# Fitting a minibinder to a mannose-6-phosphate isomerase domain

A leucine sits in a loop of the target, offering a hydrophobic foothold in a largely polar site. The target is a bacterial mannose-6-phosphate isomerase type II C-terminal domain-containing protein, and the binder is an 84-residue minibinder. Every structure and binding outcome here comes from computation, not measurement.

Target sequence: MMNKIQKPWGHEEIWAQTSNYVGKILVINKGHQLSYQYHQKKEETILVLEGLLEVEFEKSGKREKKILKPGNTFHNPPLQKHRFTALENCRLVEVSTPHLDDVIRLEDNYGRTAE

Starting binder: QKKLVFEVDLNEPDPNALLEQYVYVAVAYERRGQYDEAIRVIKELIERAKGKDDEFSKFMLAHAKVALAALEREKREAEAAAQQ

That leucine is target Leu79, which the binder meets with helices 1 and 3. Each candidate makes substitutions in the template, the best binder so far, and is compared with it.

## Asn16His, Tyr24Phe, Phe59Glu, Val66Thr

Binder Asn16 hydrogen-bonds to target Ser60, Tyr24 rests against target Pro77, and Val66 grazes target Gln40. Phe59 lies against target Tyr38, Leu79 and Lys81. With all four replaced, predicted binding is much weaker. No reliable pose emerges, but putting a charge beside Leu79 may be costly.

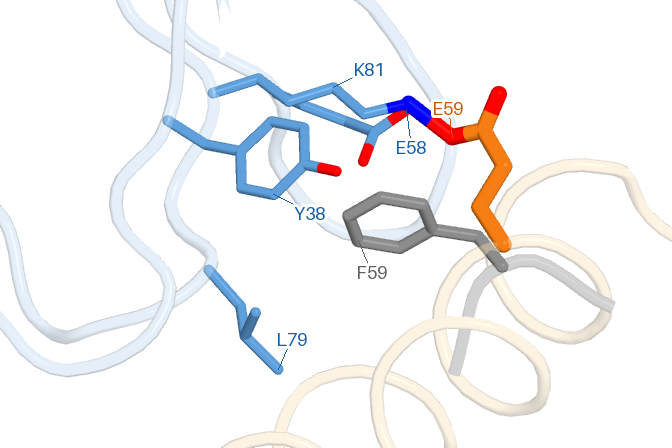
Phe59Glu, with the old side chain gray, the new one orange, and target Tyr38, Glu58, Leu79 and Lys81 blue. Throughout, dashed lines are the polar contacts of just the one model drawn; only those that persist from model to model count as bonds in the text.

## Asn16His, Arg31Tyr

Binder Asn16 bonds to the backbone of target Ser60, while Arg31 forms a salt bridge with target Glu43. The calculation strongly disfavors this candidate and leaves its placement uncertain. Tyrosine lacks arginine's positive charge, which could contribute.

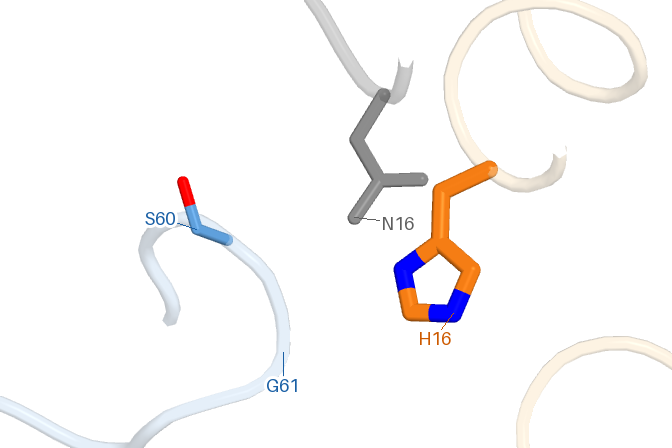
Asn16His beside target Ser60 and Gly61.

## Ala17Met, Phe59Ile

Binder Ala17 only brushes target Ser60, whereas Phe59 covers the patch around target Leu79. This pair is predicted to impair binding severely. The new contacts are unresolved, though branched isoleucine may replace a flat ring poorly.

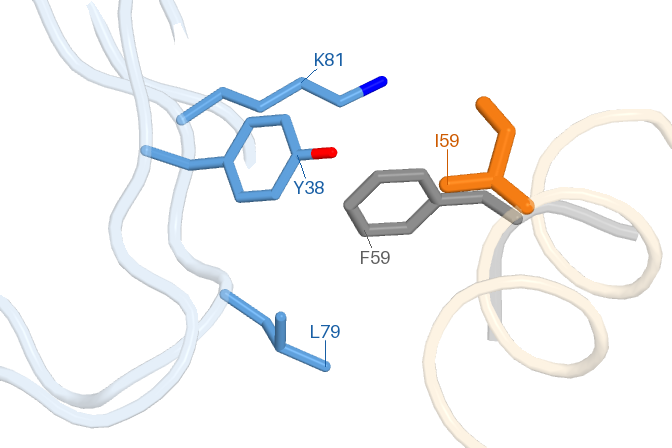
Phe59Ile laid onto the template's pose, with target Tyr38, Leu79 and Lys81.

## Ala17Val, Phe59Trp

The same binder positions, beside target Ser60 and Leu79, now take valine and tryptophan. The result is a far poorer predicted binder with no dependable pose. Tryptophan may be too bulky, although valine could also be responsible.

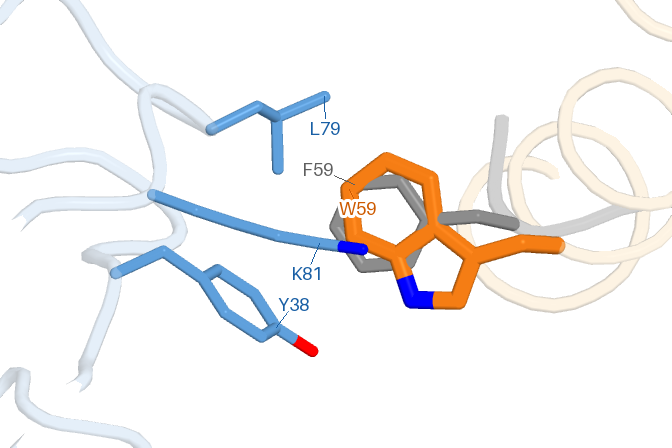
Phe59Trp beside target Tyr38, Leu79 and Lys81.

## Leu18Asn, Tyr29Leu, Arg31Ala, Phe59Arg

Binder Leu18 and Tyr29 have no consistent target partners; Arg31 pairs with target Glu43, and Phe59 contacts target Tyr38, Leu79 and Lys81. The set is predicted to be highly damaging. Docking is uncertain, but alanine cannot form a salt bridge, and Arg59 might repel target Lys81.

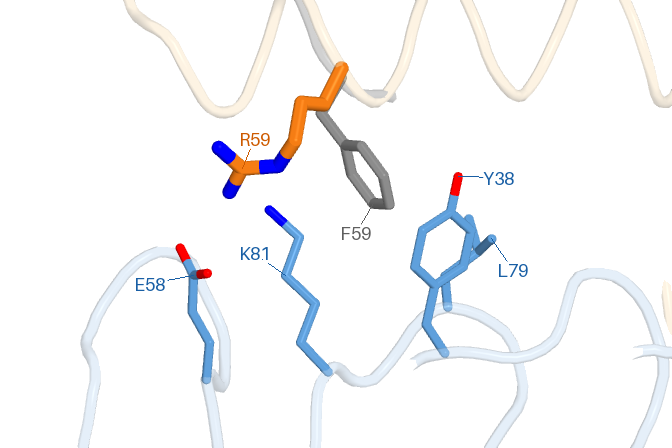
Phe59Arg overlaid on the template's pose, with target Tyr38, Glu58, Leu79 and Lys81.

## Tyr24Leu, Glu30Asp, Phe59Pro, Ala70Asn

Binder Tyr24 meets target Pro77, Glu30 forms a salt bridge with target Lys41, and Phe59 covers target Leu79. Ala70 makes no lasting contact. Predicted binding becomes far weaker, without a settled pose. Proline, lacking a backbone amide hydrogen, may disrupt helix 3.

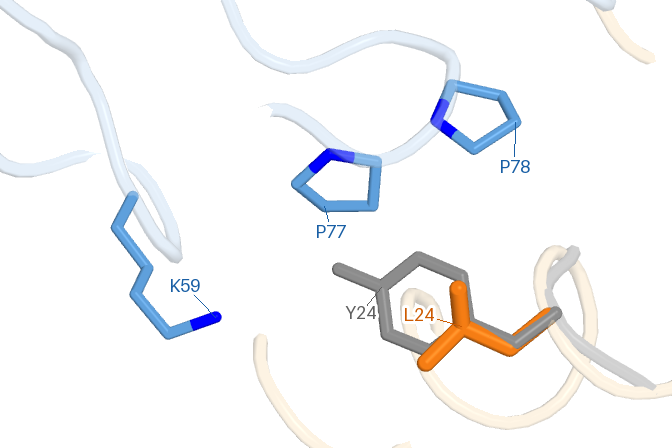
Tyr24Leu placed on the template's pose, with target Lys59, Pro77 and Pro78.

## Asn16Leu, Tyr24Phe

These substitutions alter the binder's partners for target Ser60 and Pro77. They are heavily disfavored by the calculation, and no trustworthy contacts emerge. Both remove polar groups, so lost hydrogen bonding is a plausible cause.

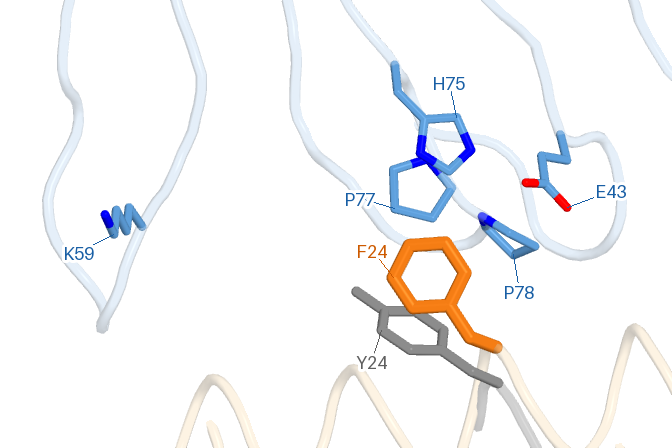
Tyr24Phe near target Glu43, Lys59, His75, Pro77 and Pro78.

## His63Tyr, Ala70Asn

Binder His63 lies against target Gln40 and Leu79, while Ala70 has no regular partner. The pair is predicted to improve binding greatly, and this candidate becomes the template.

Tyr63 keeps those contacts and reaches target Tyr38. It also hydrogen-bonds with target Gln40, involving both its own backbone and the glutamine's. Asn70 merely skims Gln40. Elsewhere, binder Val66 settles against Gln40, and binder Glu20 against Leu79. The longer aromatic side chain probably ties these parts of the site together, though neither substitution is tested alone on this template.

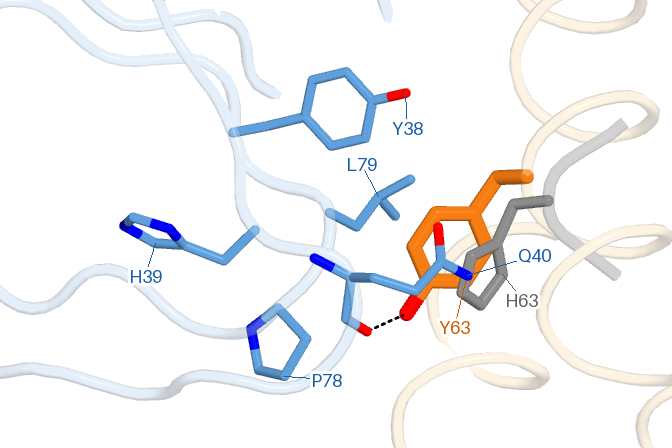
His63Tyr among target Tyr38, His39, Gln40, Pro78 and Leu79.

## Val5Thr, Ala28Gly, Arg32Asn, Phe56Tyr

Of these binder residues, only Phe56 consistently touches the target, at Ser60 and Gly61. The candidate is a better predicted binder, so all four substitutions join the template.

Tyr56 keeps both contacts and adds target Glu58, while binder Glu20 loses its contact with target Leu79. The hydroxyl's extra reach may suit this polar edge, but the other substitutions could share the credit.

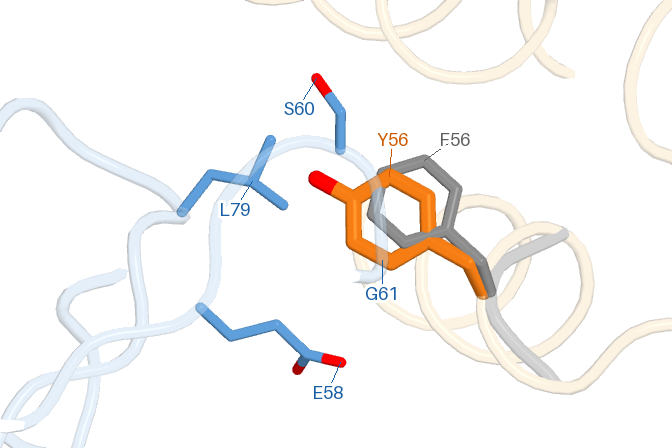
Phe56Tyr beside target Glu58, Ser60, Gly61 and Leu79.

## Phe59Asn, Glu74Leu

Binder Phe59 sits on the patch around target Leu79, and Glu74 forms a salt bridge with target Lys41. Replacing both is predicted to be very damaging. The pose is indeterminate; losing hydrophobic surface and a charge pair together may explain the result.

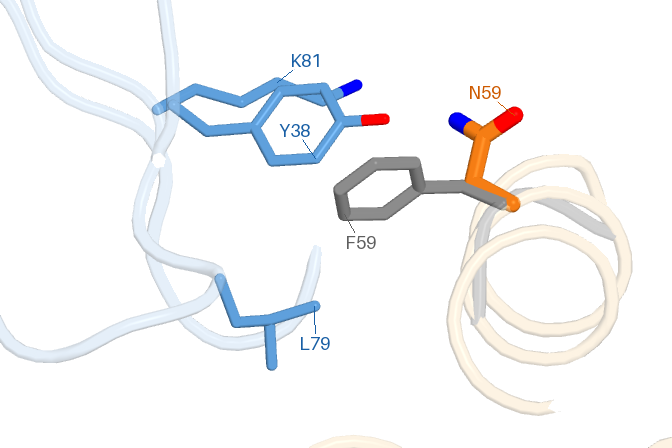
Phe59Asn superimposed on the template's pose, with target Tyr38, Leu79 and Lys81.

## Tyr63Phe, Glu74Ile

Binder Tyr63 hydrogen-bonds with target Gln40, and Glu74 pairs with target Lys41. Here predicted binding is much weaker, and no clear arrangement appears. The missing hydroxyl, the missing charge or both could matter.

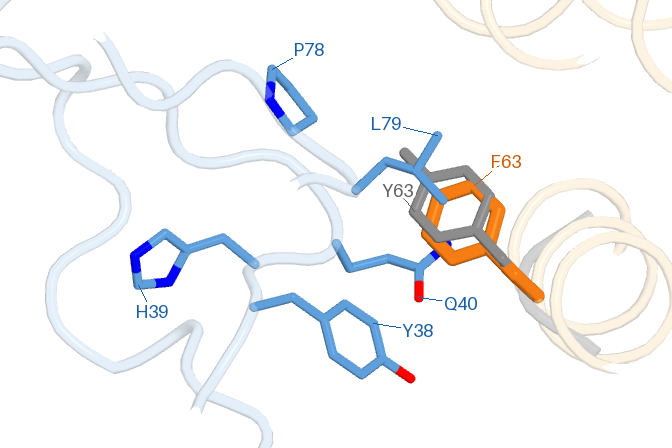
Tyr63Phe laid onto the template's pose, near target Tyr38, Gln40 and Leu79.

## Glu30Gln, Tyr56His, Tyr63Phe, Val66Ala

Binder Glu30 pairs with target Lys41, Tyr56 lies along target Ser60, and Tyr63 and Val66 both meet target Gln40. The calculation strongly disfavors the combination and cannot place it reliably. Tyr63Phe recurs here, suggesting without proving that the hydroxyl matters.

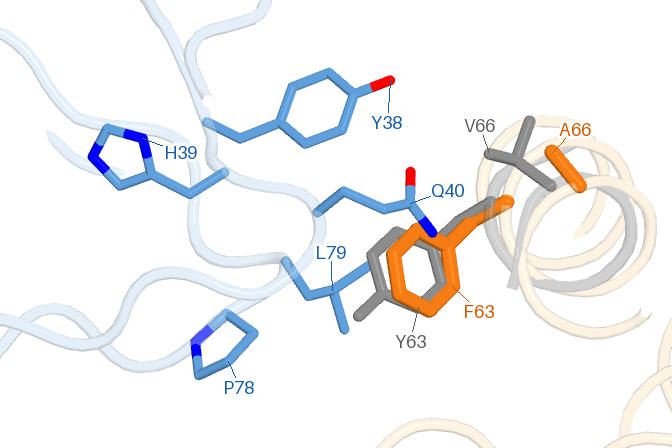
Tyr63Phe and Val66Ala overlaid on the template's pose, near target Tyr38, Gln40 and Leu79.

## Asp14Ala, Arg31Ala, Met60Ile, Val66Ser

Binder Asp14 grazes target Ser60, while Arg31, Met60 and Val66 engage target Glu43, Leu79 and Gln40, respectively. These substitutions are predicted to impair binding sharply. With the geometry uncertain, the lost arginine charge and altered packing are both possible causes.

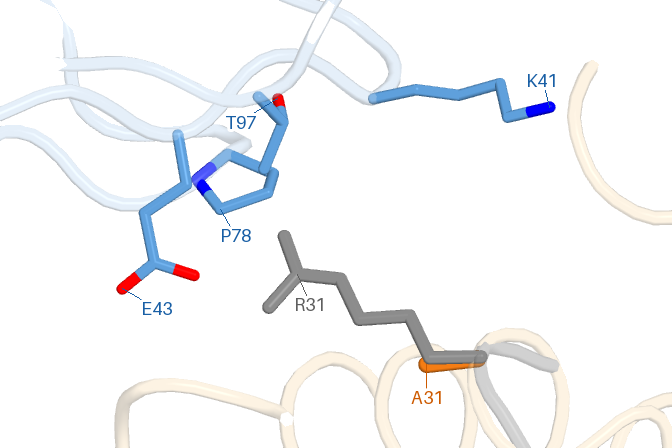
Arg31Ala placed on the template's pose, with target Lys41, Glu43, Pro78 and Thr97.

## Glu20Tyr, Val23Ile

Binder Glu20 hydrogen-bonds to the backbone and side chain of target Ser60, and Val23 touches target Leu79. This is a much poorer predicted binder, with unresolved contacts. Tyrosine probably cannot reproduce the carboxylate's bonds, and isoleucine may crowd the leucine.

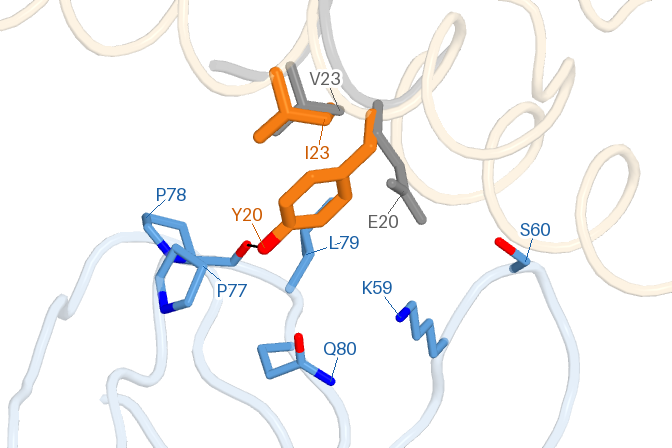
Glu20Tyr and Val23Ile near target Lys59, Ser60, Pro77 and Leu79.

## Asp14Tyr, Met60Phe

Binder Asp14 lightly contacts target Ser60, and Met60 leans on target Leu79. Predicted binding is far weaker with aromatic rings at both positions. No convincing pose results, but rigid phenylalanine may not fit where flexible methionine does.

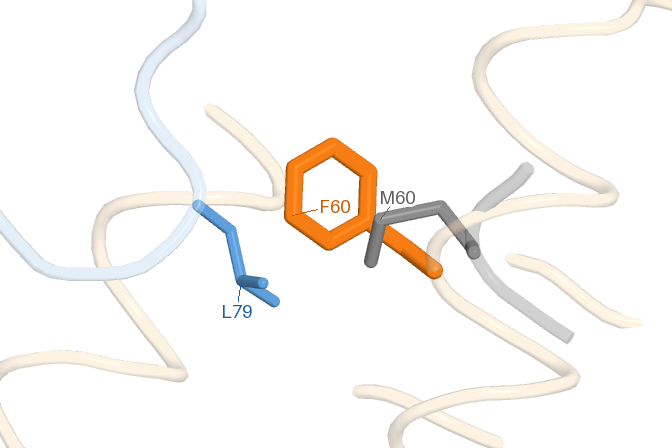
Met60Phe beside target Leu79.

## Lys2Gly, Glu30Asp, Tyr56Phe, Phe59Leu

Binder Lys2 has no stable target contact. Glu30 pairs with target Lys41, Tyr56 reaches target Glu58, and Phe59 covers target Leu79. The set is strongly disfavored by the calculation, leaving the interface undefined. Shorter side chains may fall short of their partners.

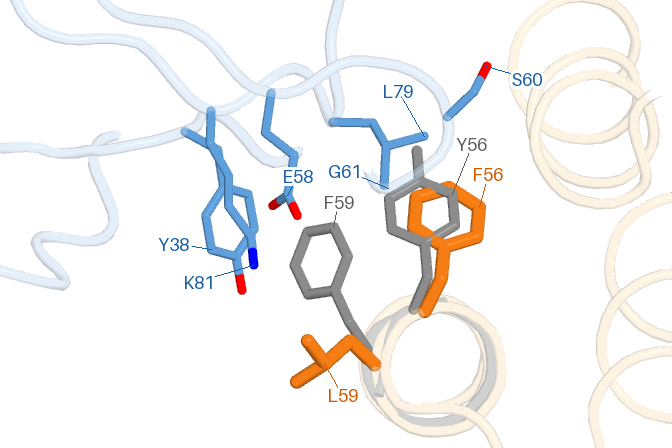
Phe59Leu and Tyr56Phe superimposed on the template's pose, near target Tyr38, Glu58, Ser60, Leu79 and Lys81.

## What this target wants

The best design carries Val5Thr, Ala28Gly, Arg32Asn, Phe56Tyr, His63Tyr and Ala70Asn. Its predicted binding is far stronger than the starting binder's, and its interface is modelled with confidence.

Final binder: QKKLTFEVDLNEPDPNALLEQYVYVAVGYERNGQYDEAIRVIKELIERAKGKDDEYSKFMLAYAKVALANLEREKREAEAAAQQ

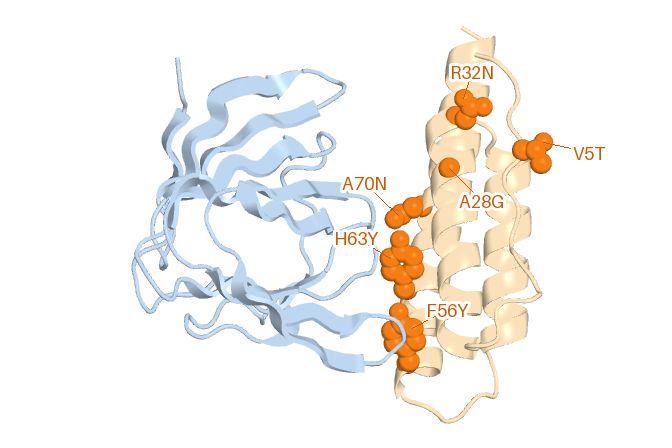
The final complex, with the target pale blue, the binder pale orange, and side chains that differ from the start as orange spheres.

The predictions favor surrounding target Leu79 with hydrophobic and aromatic side chains: binder Val23, Phe59, Met60 and Tyr63. Tyrosine at 63 appears to suit the site by combining packing with hydrogen bonding to target Gln40, which binder Val66 also touches.

Around this center, they favor polar partners. Binder Asn16 and Glu20 hydrogen-bond to target Ser60, Tyr56 reaches target Glu58, and Tyr24 meets target Pro77 and bonds to the backbone of target Pro78. Acidic binder residues at 30 and 74 complement target Lys41, while binder Arg31 complements target Glu43.

The predictions argue against stripping these polar groups or replacing binder Phe59, where every alternative tried belongs to a far poorer predicted binder. Because substitutions always come in groups, each single-position preference remains an inference.